# Mutating a minibinder against a bacterial MPN domain-containing protein

The binder studied here covers a surface of a bacterial MPN domain-containing protein where a strand lies beside several helices. This surface mixes backbone hydrogen-bonding groups with nonpolar and charged side chains.

Target sequence: MQKNDWQKKGAGHRQRLRDKFLARGIDAFTDSEVLELLLTLGTPRQDCKEPARAALARFGSLATVLTASPKELQAVPGIGPNNSFAIHFLHGVARRYLKARLLHKDYLHSSREVGEYLVHAMRDLPIEIFQVILLDAGHAIISTHTMAEGSLTTSTVYPRELIKLALEKHAAAMIVAHNHPSGAMSPSEADLLLTRSLHLACNVVGIQLLDHFIVGQGETPYSFADNGIMAAVREECAALI

Starting binder, 64 residues: MPEIGFEPITPEDTKLAVKFLRRRGKPRLADFVNKYKNDEDDGKKAVVLIVVNIYMKMKARGRA

The predicted pose of the binder on its target:
Amino acid sequence: MQKNDWQKKGAGHRQRLRDKFLARGIDAFTDSEVLELLLTLGTPRQDCKEPARAALARFGSLATVLTASPKELQAVPGIGPNNSFAIHFLHGVARRYLKARLLHKDYLHSSREVGEYLVHAMRDLPIEIFQVILLDAGHAIISTHTMAEGSLTTSTVYPRELIKLALEKHAAAMIVAHNHPSGAMSPSEADLLLTRSLHLACNVVGIQLLDHFIVGQGETPYSFADNGIMAAVREECAALI
Amino acid sequence: MPEIGFEPITPEDTKLAVKFLRRRGKPRLADFVNKYKNDEDDGKKAVVLIVVNIYMKMKARGRA
């Protein structure tokens, strides 16, 4: 009896996938093969084919697997803390790549890439989060930040902390975004009140609030500016400023 | 749906915030804060809270 037979089987499977990637690239992979190889990064000696198939079956798509929580992923037989880490790390690397493409770009010529970043970072989360994009006087993007993480139903935004961060980064302008876990694309009355409040807060310190994005279902965020809401907010507040 | 969070404000910080706004060339906002600092209307109260909270943050950082 060969005492290394199970190790040899596992090593053969991952070496074949590695060779396939080096020869033909990611486009040659099925979603199951992508997950199989990814899981091997945290599964040193066991076959990952069945856990990969089980994850796809449970979550329905590669995209949904990549955004699933650690707890949800670890409910899949054969997925534990170590190989679920590889899944979350990959999603984080993709987010950093998309963010890096934004830095130093003029917002007027990069608004589609901003939308792609926001959808990647926020759309498929089960909780509400709030993001801030900071810009210099030429409207080049300086940085992006997650400012609030909520429960399943709410998050709390502190305008003074957004202003503190903007001043620390020497920002001249700000864009904000939040997601609706429900998938709703339209603003609520609370979203409108928040935008008005942030416009006033920014004005007190000489920063321009350029836009507010809502990330709901779909591939494009809802823009307050594109829908005339930023102009309406500025007009409503004009008597106060 | 985000909620807006505030630090509690004091009458003294409110008075100083009004003076700060006048020095920064924002007399209409200063008048609004002074007039509605004790108003019960949620919309007016939110504006007062936002403005005074921003003043307090700037004061703490030596920018007021």

All structures and all gains, losses and neutral effects described here are computed, not measured. Each trial is compared with the reference, the best design up to that point, beginning with the starting binder.

## Trial 1: R24Y

Replacing Arg24 with tyrosine in the binder's first helix weakens predicted binding. A flexible cation gives way to an aromatic ring, but neither design can be placed reliably on the target, so contacts offer no explanation.

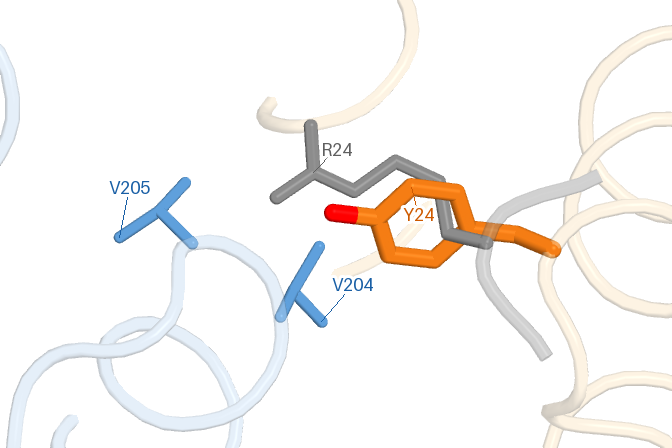
R24Y near target Val204 and Val205, with the old side chain gray, the new one orange and target residues blue. These views use one predicted model apiece and draw its polar contacts as dashes; the description keeps to bonds found in a majority of the models.

## Trial 2: P2N

With P2N in the binder's N-terminal loop, predicted affinity decreases. Asparagine may loosen a backbone that proline restrains, although the binding geometry remains uncertain for both.

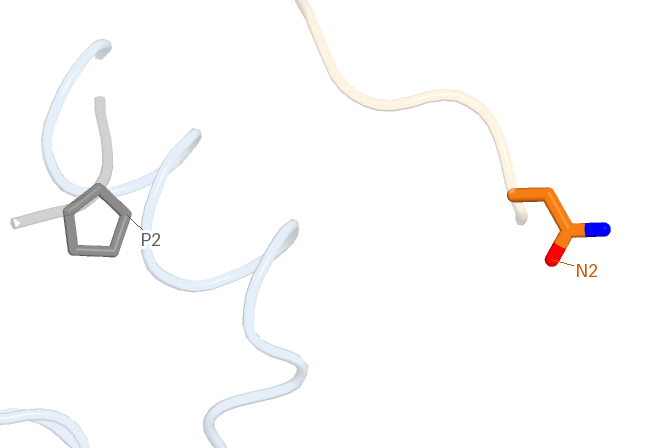
P2N, with the old binder laid onto the new pose.

## Trial 3: R28L/I54L

Introducing leucine at binder positions 28 and 54, in the second and third helices, is computed to be unfavorable. One mutation removes a charge and the other moves a side-chain branch. Without a dependable pose, the cause is unresolved.

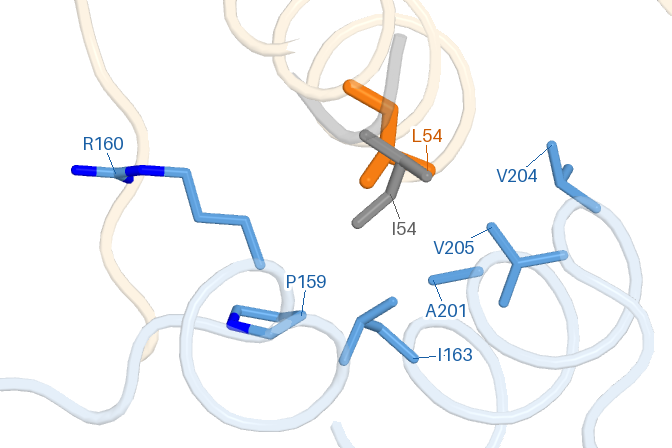
I54L among target Pro159, Ile163, Ala201 and Val204.

## Trial 4: M1S

Predicted binding is improved when the binder's Met1 becomes serine. The binder now adopts a well-defined pose, with Ser1 hydrogen bonding to target Ser188 and Asp191 and, through its backbone, to Glu128. A small hydroxyl-bearing residue probably suits this polar site better than long, nonpolar methionine. This variant becomes the reference.

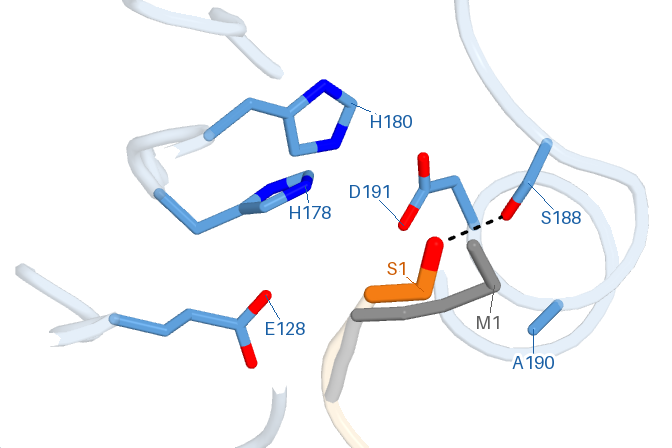
M1S beside target Glu128, Ser188 and Asp191.

## Trial 5: I54D

Predicted affinity decreases sharply with I54D. In the reference, Ile54 of the binder's third helix rests against target Arg160, Ile163, Ala201 and Val204, whereas the variant has no reliable placement. The likely cost is burying a carboxylate among mostly nonpolar neighbors.

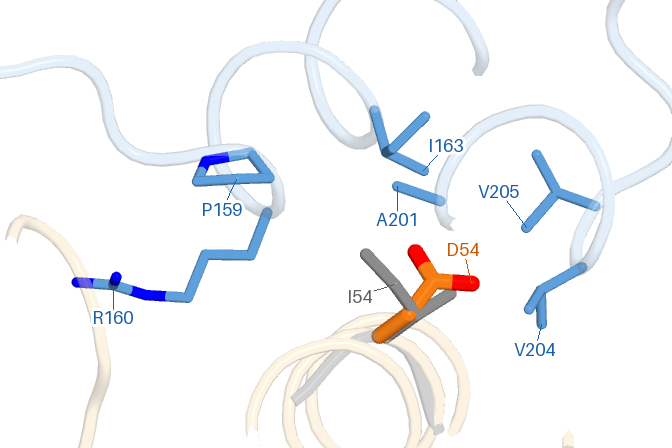
I54D laid onto the reference pose, near target Arg160, Ile163, Ala201 and Val204.

## Trial 6: K26H/I54Q

The pair K26H/I54Q makes predicted binding much weaker. The binder's loop residue Lys26 originally hydrogen bonds to target Asn203 and lies against Val204, but after mutation the whole pose is uncertain. Glutamine at position 54 may be too polar even without a charge, though the shorter histidine could also contribute.

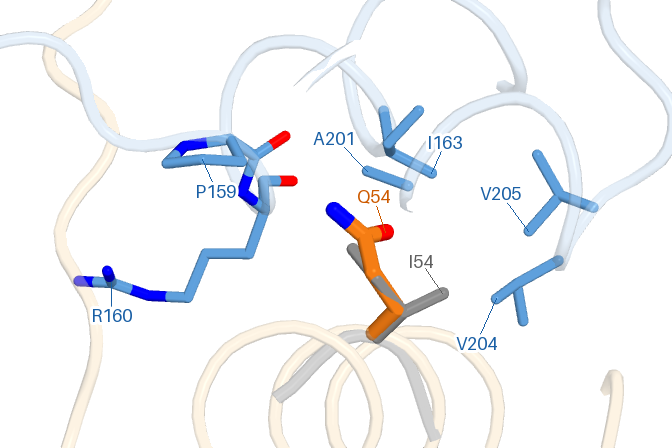
I54Q overlaid on the reference pose, with target Ile163, Ala201 and Val204.

## Trial 7: S1D/I4M

Combining S1D with I4M greatly reduces predicted binding, and the complex is no longer well defined. Aspartate may be repelled by target Glu128 and Asp191, two of serine's partners. Methionine may also fit poorly where the binder's Ile4, a β-branched strand residue, meets target Pro159, Leu193 and Leu194. The trial cannot separate these effects.

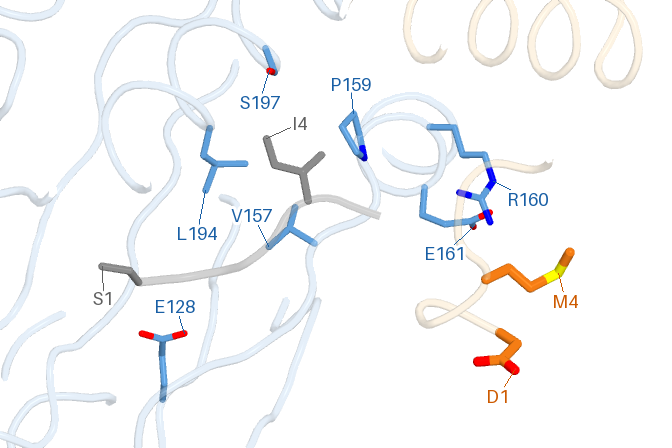
S1D/I4M laid onto the reference pose, with target Glu128, Val157, Pro159 and Leu194.

## Trial 8: S1H/M58I

S1H/M58I is computed to be strongly unfavorable. The reference has polar contacts at Ser1 and sets Met58, in its third helix, against target Val205. The variant cannot be positioned with confidence. Histidine may be too bulky for the serine site, but either mutation could be responsible.

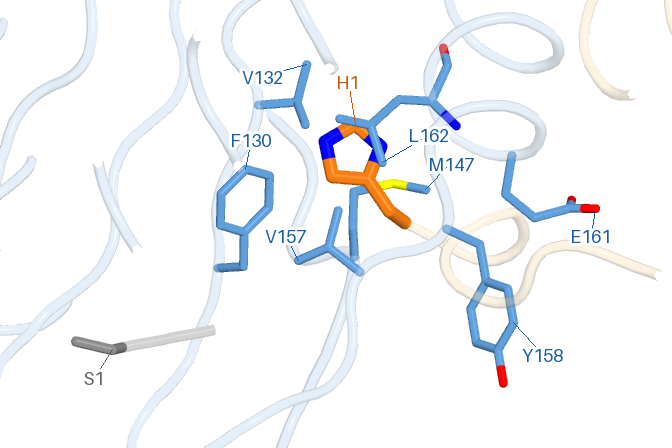
S1H superimposed on the reference pose, with target Phe130, Val157 and Tyr158.

## Trial 9: E7Y/V47I

With E7Y/V47I, predicted binding is much stronger. The binder's loop residue Glu7 forms a salt bridge with target Arg160; its replacement, Tyr7, lies against target Tyr158, Arg160 and Glu161 and hydrogen bonds to Glu161. In the third helix, Ile47 retains valine's contact with target Leu200 and exchanges Leu240 for Arg196.

Elsewhere, binder Ile50 and Arg61 gain packing against target Pro159 and Leu167, respectively, while binder Lys57 and Arg61 lose salt bridges to target Glu161 and Glu168. Broader packing apparently outweighs the lost ion pairs, although neither mutation can be credited alone. Both enter the reference.

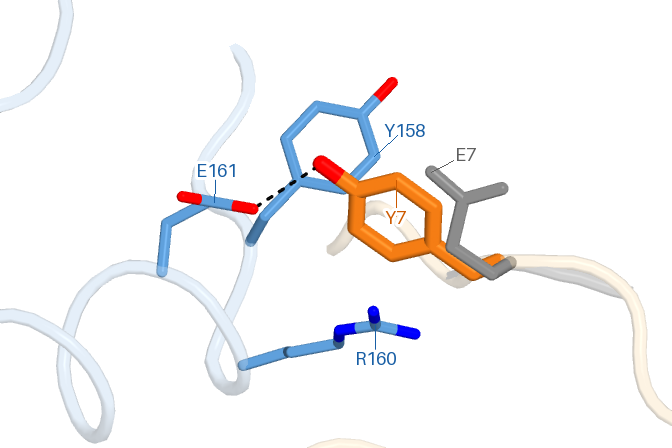
E7Y beside target Tyr158, Arg160 and Glu161.

## Trial 10: P2S/G5V

A large decrease in predicted affinity follows P2S/G5V. In the reference, binder Pro2 nestles among target Glu128, Phe130, His178 and Leu194, and binder Gly5 pairs with the backbone of target Val157. The variant lacks a trustworthy pose. Losing proline's rigid, nonpolar ring is a plausible cause, though this trial alone cannot exclude the valine.

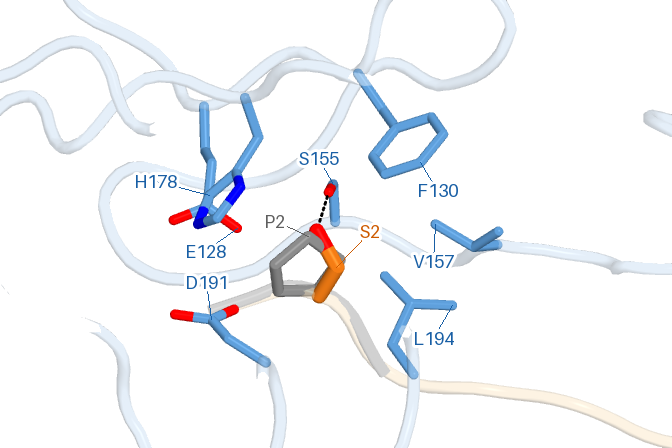
P2S among target Glu128, Phe130, His178 and Leu194.

## Trial 11: M56G

Predicted binding is reduced by M56G. Binder Met56 only grazes target Arg160, and glycine makes no persistent contact. Its neighbors rearrange, however: binder Tyr55 engages target Ala201, Val204 and Val205, while binder Ile50, Ile54 and Lys57 lose their respective contacts with target Ala201, Val204 and Arg160. Glycine may destabilize the third helix, which would explain why a peripheral position matters.

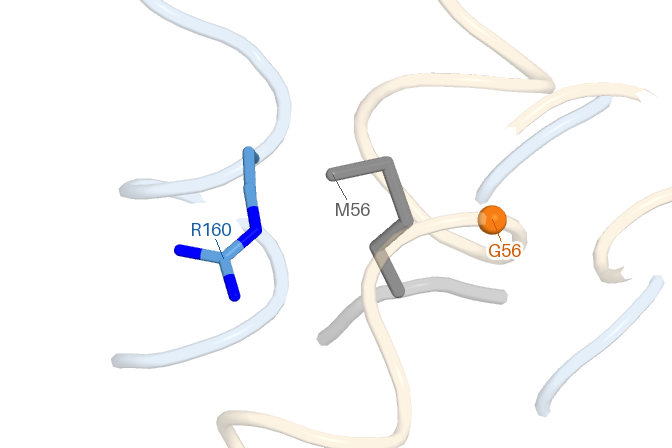
M56G near target Arg160.

## Trial 12: V51M

Predicted affinity increases with V51M in the binder's third helix. Valine scarcely reaches target Val204, whereas methionine contacts both Leu200 and Val204, suggesting that the longer chain fills unused nonpolar space. Binder Phe20 also gains packing against target Val204 as binder Ile54 loses it. Binder Arg24 now hydrogen bonds to that valine's backbone, and binder Ala46 meets target Leu193. V51M is carried forward.

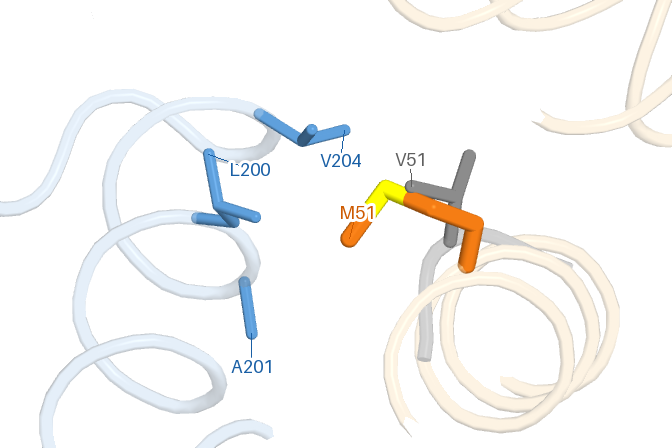
V51M beside target Leu200, Ala201 and Val204.

## Trial 13: R24L

R24L leaves predicted binding essentially unchanged. Arginine's hydrogen bond to the backbone of target Val204 gives way to leucine packing against the same residue. The two interactions appear to be of similar value, and the reference keeps arginine.

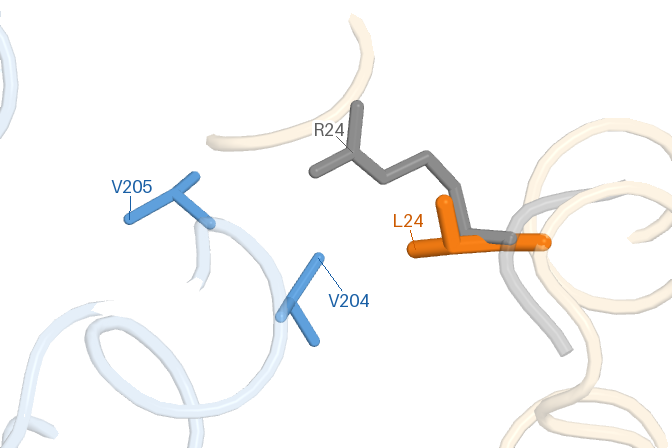
R24L near target Val204 and Val205.

## Trial 14: F32L

Changing Phe32 to leucine in the binder's second helix makes predicted binding far weaker. Both side chains touch target Leu240, while elsewhere binder Ser1 loses a backbone hydrogen bond to target Thr153. These contacts do not readily explain so large an effect. The aromatic ring may help support the binder's own fold.

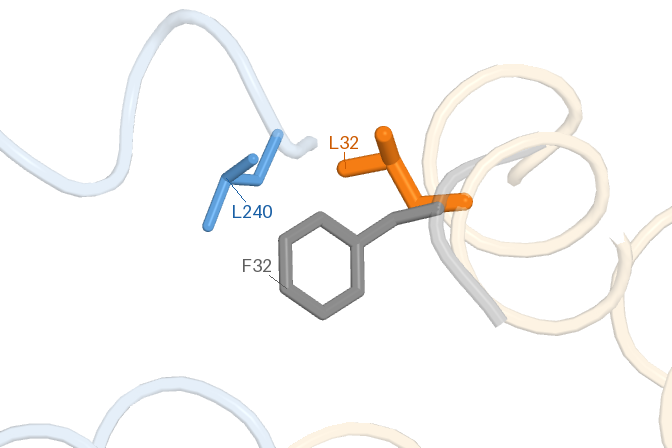
F32L beside target Leu240.

## Trial 15: E3R/K57L

The combination E3R/K57L is computed to be favorable. Binder Arg3 preserves the backbone hydrogen bonds that glutamate makes with target Ser155 and Val157. In the third helix, Leu57 keeps lysine's contacts with target Arg160 and Lys164 and adds Ile163. Binder Pro2 gains contact with target Val157, while binder Ser1 and Ile50 lose contacts with target Thr153 and Ser197, respectively.

Leucine plausibly helps by adding nonpolar contact and removing a positive charge near two others, but its effect is not isolated. Both mutations join the reference.

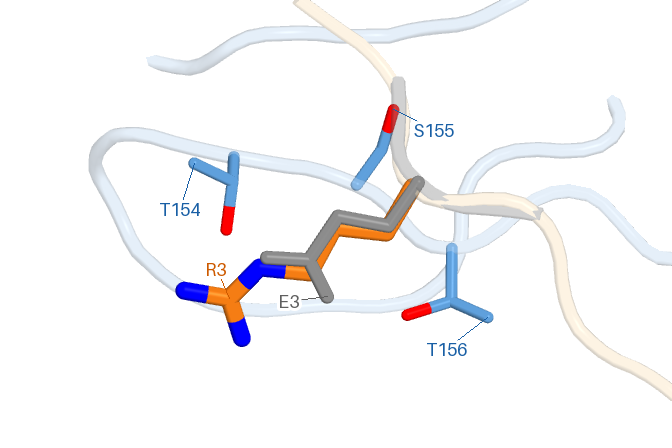
E3R alongside target Thr154, Ser155 and Thr156.

## Trial 16: R3K/G5V

Predicted affinity stays about level with R3K/G5V. Both positions keep their backbone pairing, and Val5 adds packing against target Thr156 and Tyr158. Binder Leu29 gains contact with target Ile241, while binder Pro2 loses Glu128 of the target. Tolerance of valine here points toward P2S as the problem in trial 10, although the backgrounds differ. The reference is retained.

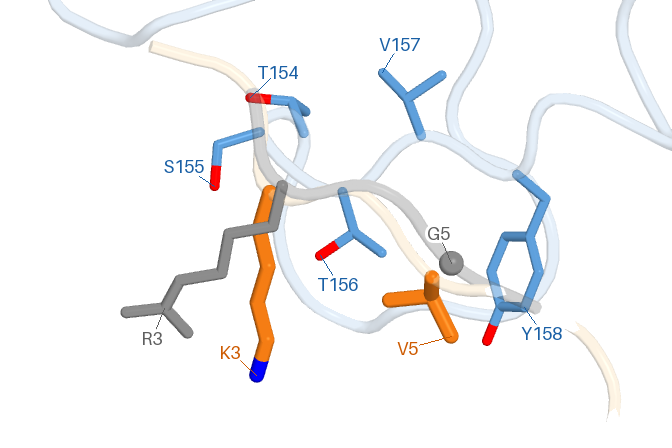
R3K/G5V along the target segment from Thr154 to Tyr158.

## Trial 17: G5W/R24L

For G5W/R24L, predicted binding is effectively unchanged. Trp5 maintains the backbone bond to target Val157 and adds contact with Thr156 and Tyr158. Leu24 loses arginine's hydrogen bond and only brushes target Val204, which binder Phe20 no longer contacts. Binder Gly43 and Ile47 engage target Arg196, and binder Ile50 regains target Ser197. These gains and losses may cancel, and neither mutation is kept.

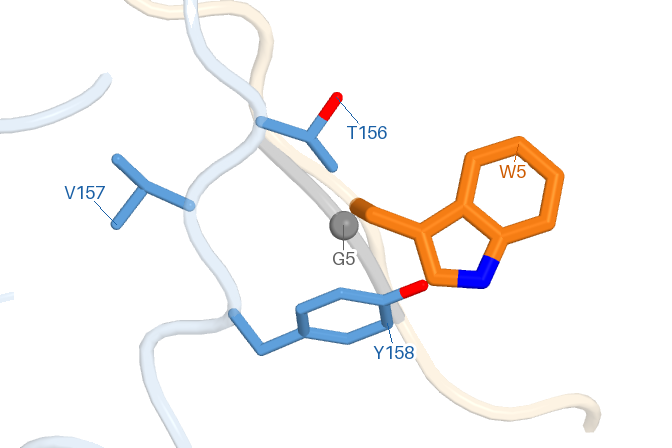
G5W beside target Thr156, Val157 and Tyr158.

## The design carrying M1S/E3R/E7Y/V47I/V51M/K57L

The best design overall is the reference established in trial 15. Its interface is modelled with confidence, and its predicted binding is much stronger than that of the starting binder.

Final sequence: SPRIGFYPITPEDTKLAVKFLRRRGKPRLADFVNKYKNDEDDGKKAIVLIMVNIYMLMKARGRA

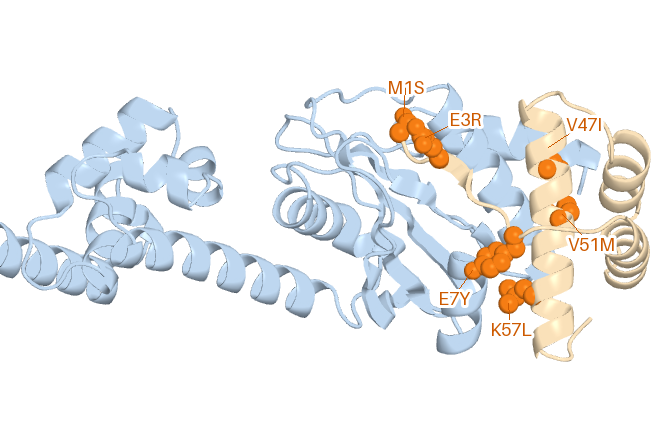
The final complex, with the target pale blue, the binder pale orange and side chains that differ from the start as orange spheres.

## What this target wants from a binder

The predictions favor an N-terminal segment that pairs with the target's strand. It carries a small polar Ser1 near target Ser188 and Asp191, a rigid Pro2 against target Phe130, and a nonpolar Ile4 against target Pro159, Leu193 and Leu194. Binder positions 3 and 5 bond through their backbones and appear to tolerate varied side chains. An aromatic hydrogen-bond donor at position 7, tested only together with Ile47, appears to suit target Tyr158 and Glu161.

They also favor a hydrophobic face on the binder's third helix, where Ile47, Ile50, Met51, Ile54, Leu57 and Met58 cover the target surface around Ile163, Leu200, Ala201, Val204 and Val205. Near target Leu240, binder position 32 prefers phenylalanine to leucine.

The changes to avoid, on these predictions, are a negative charge at position 54, glycine at position 56 and loss of the ring at position 2 or 32. Paired mutations also cast doubt on a neutral polar residue at position 54 and on acidic or bulky residues at position 1. Extra contacts alone do not guarantee higher predicted affinity.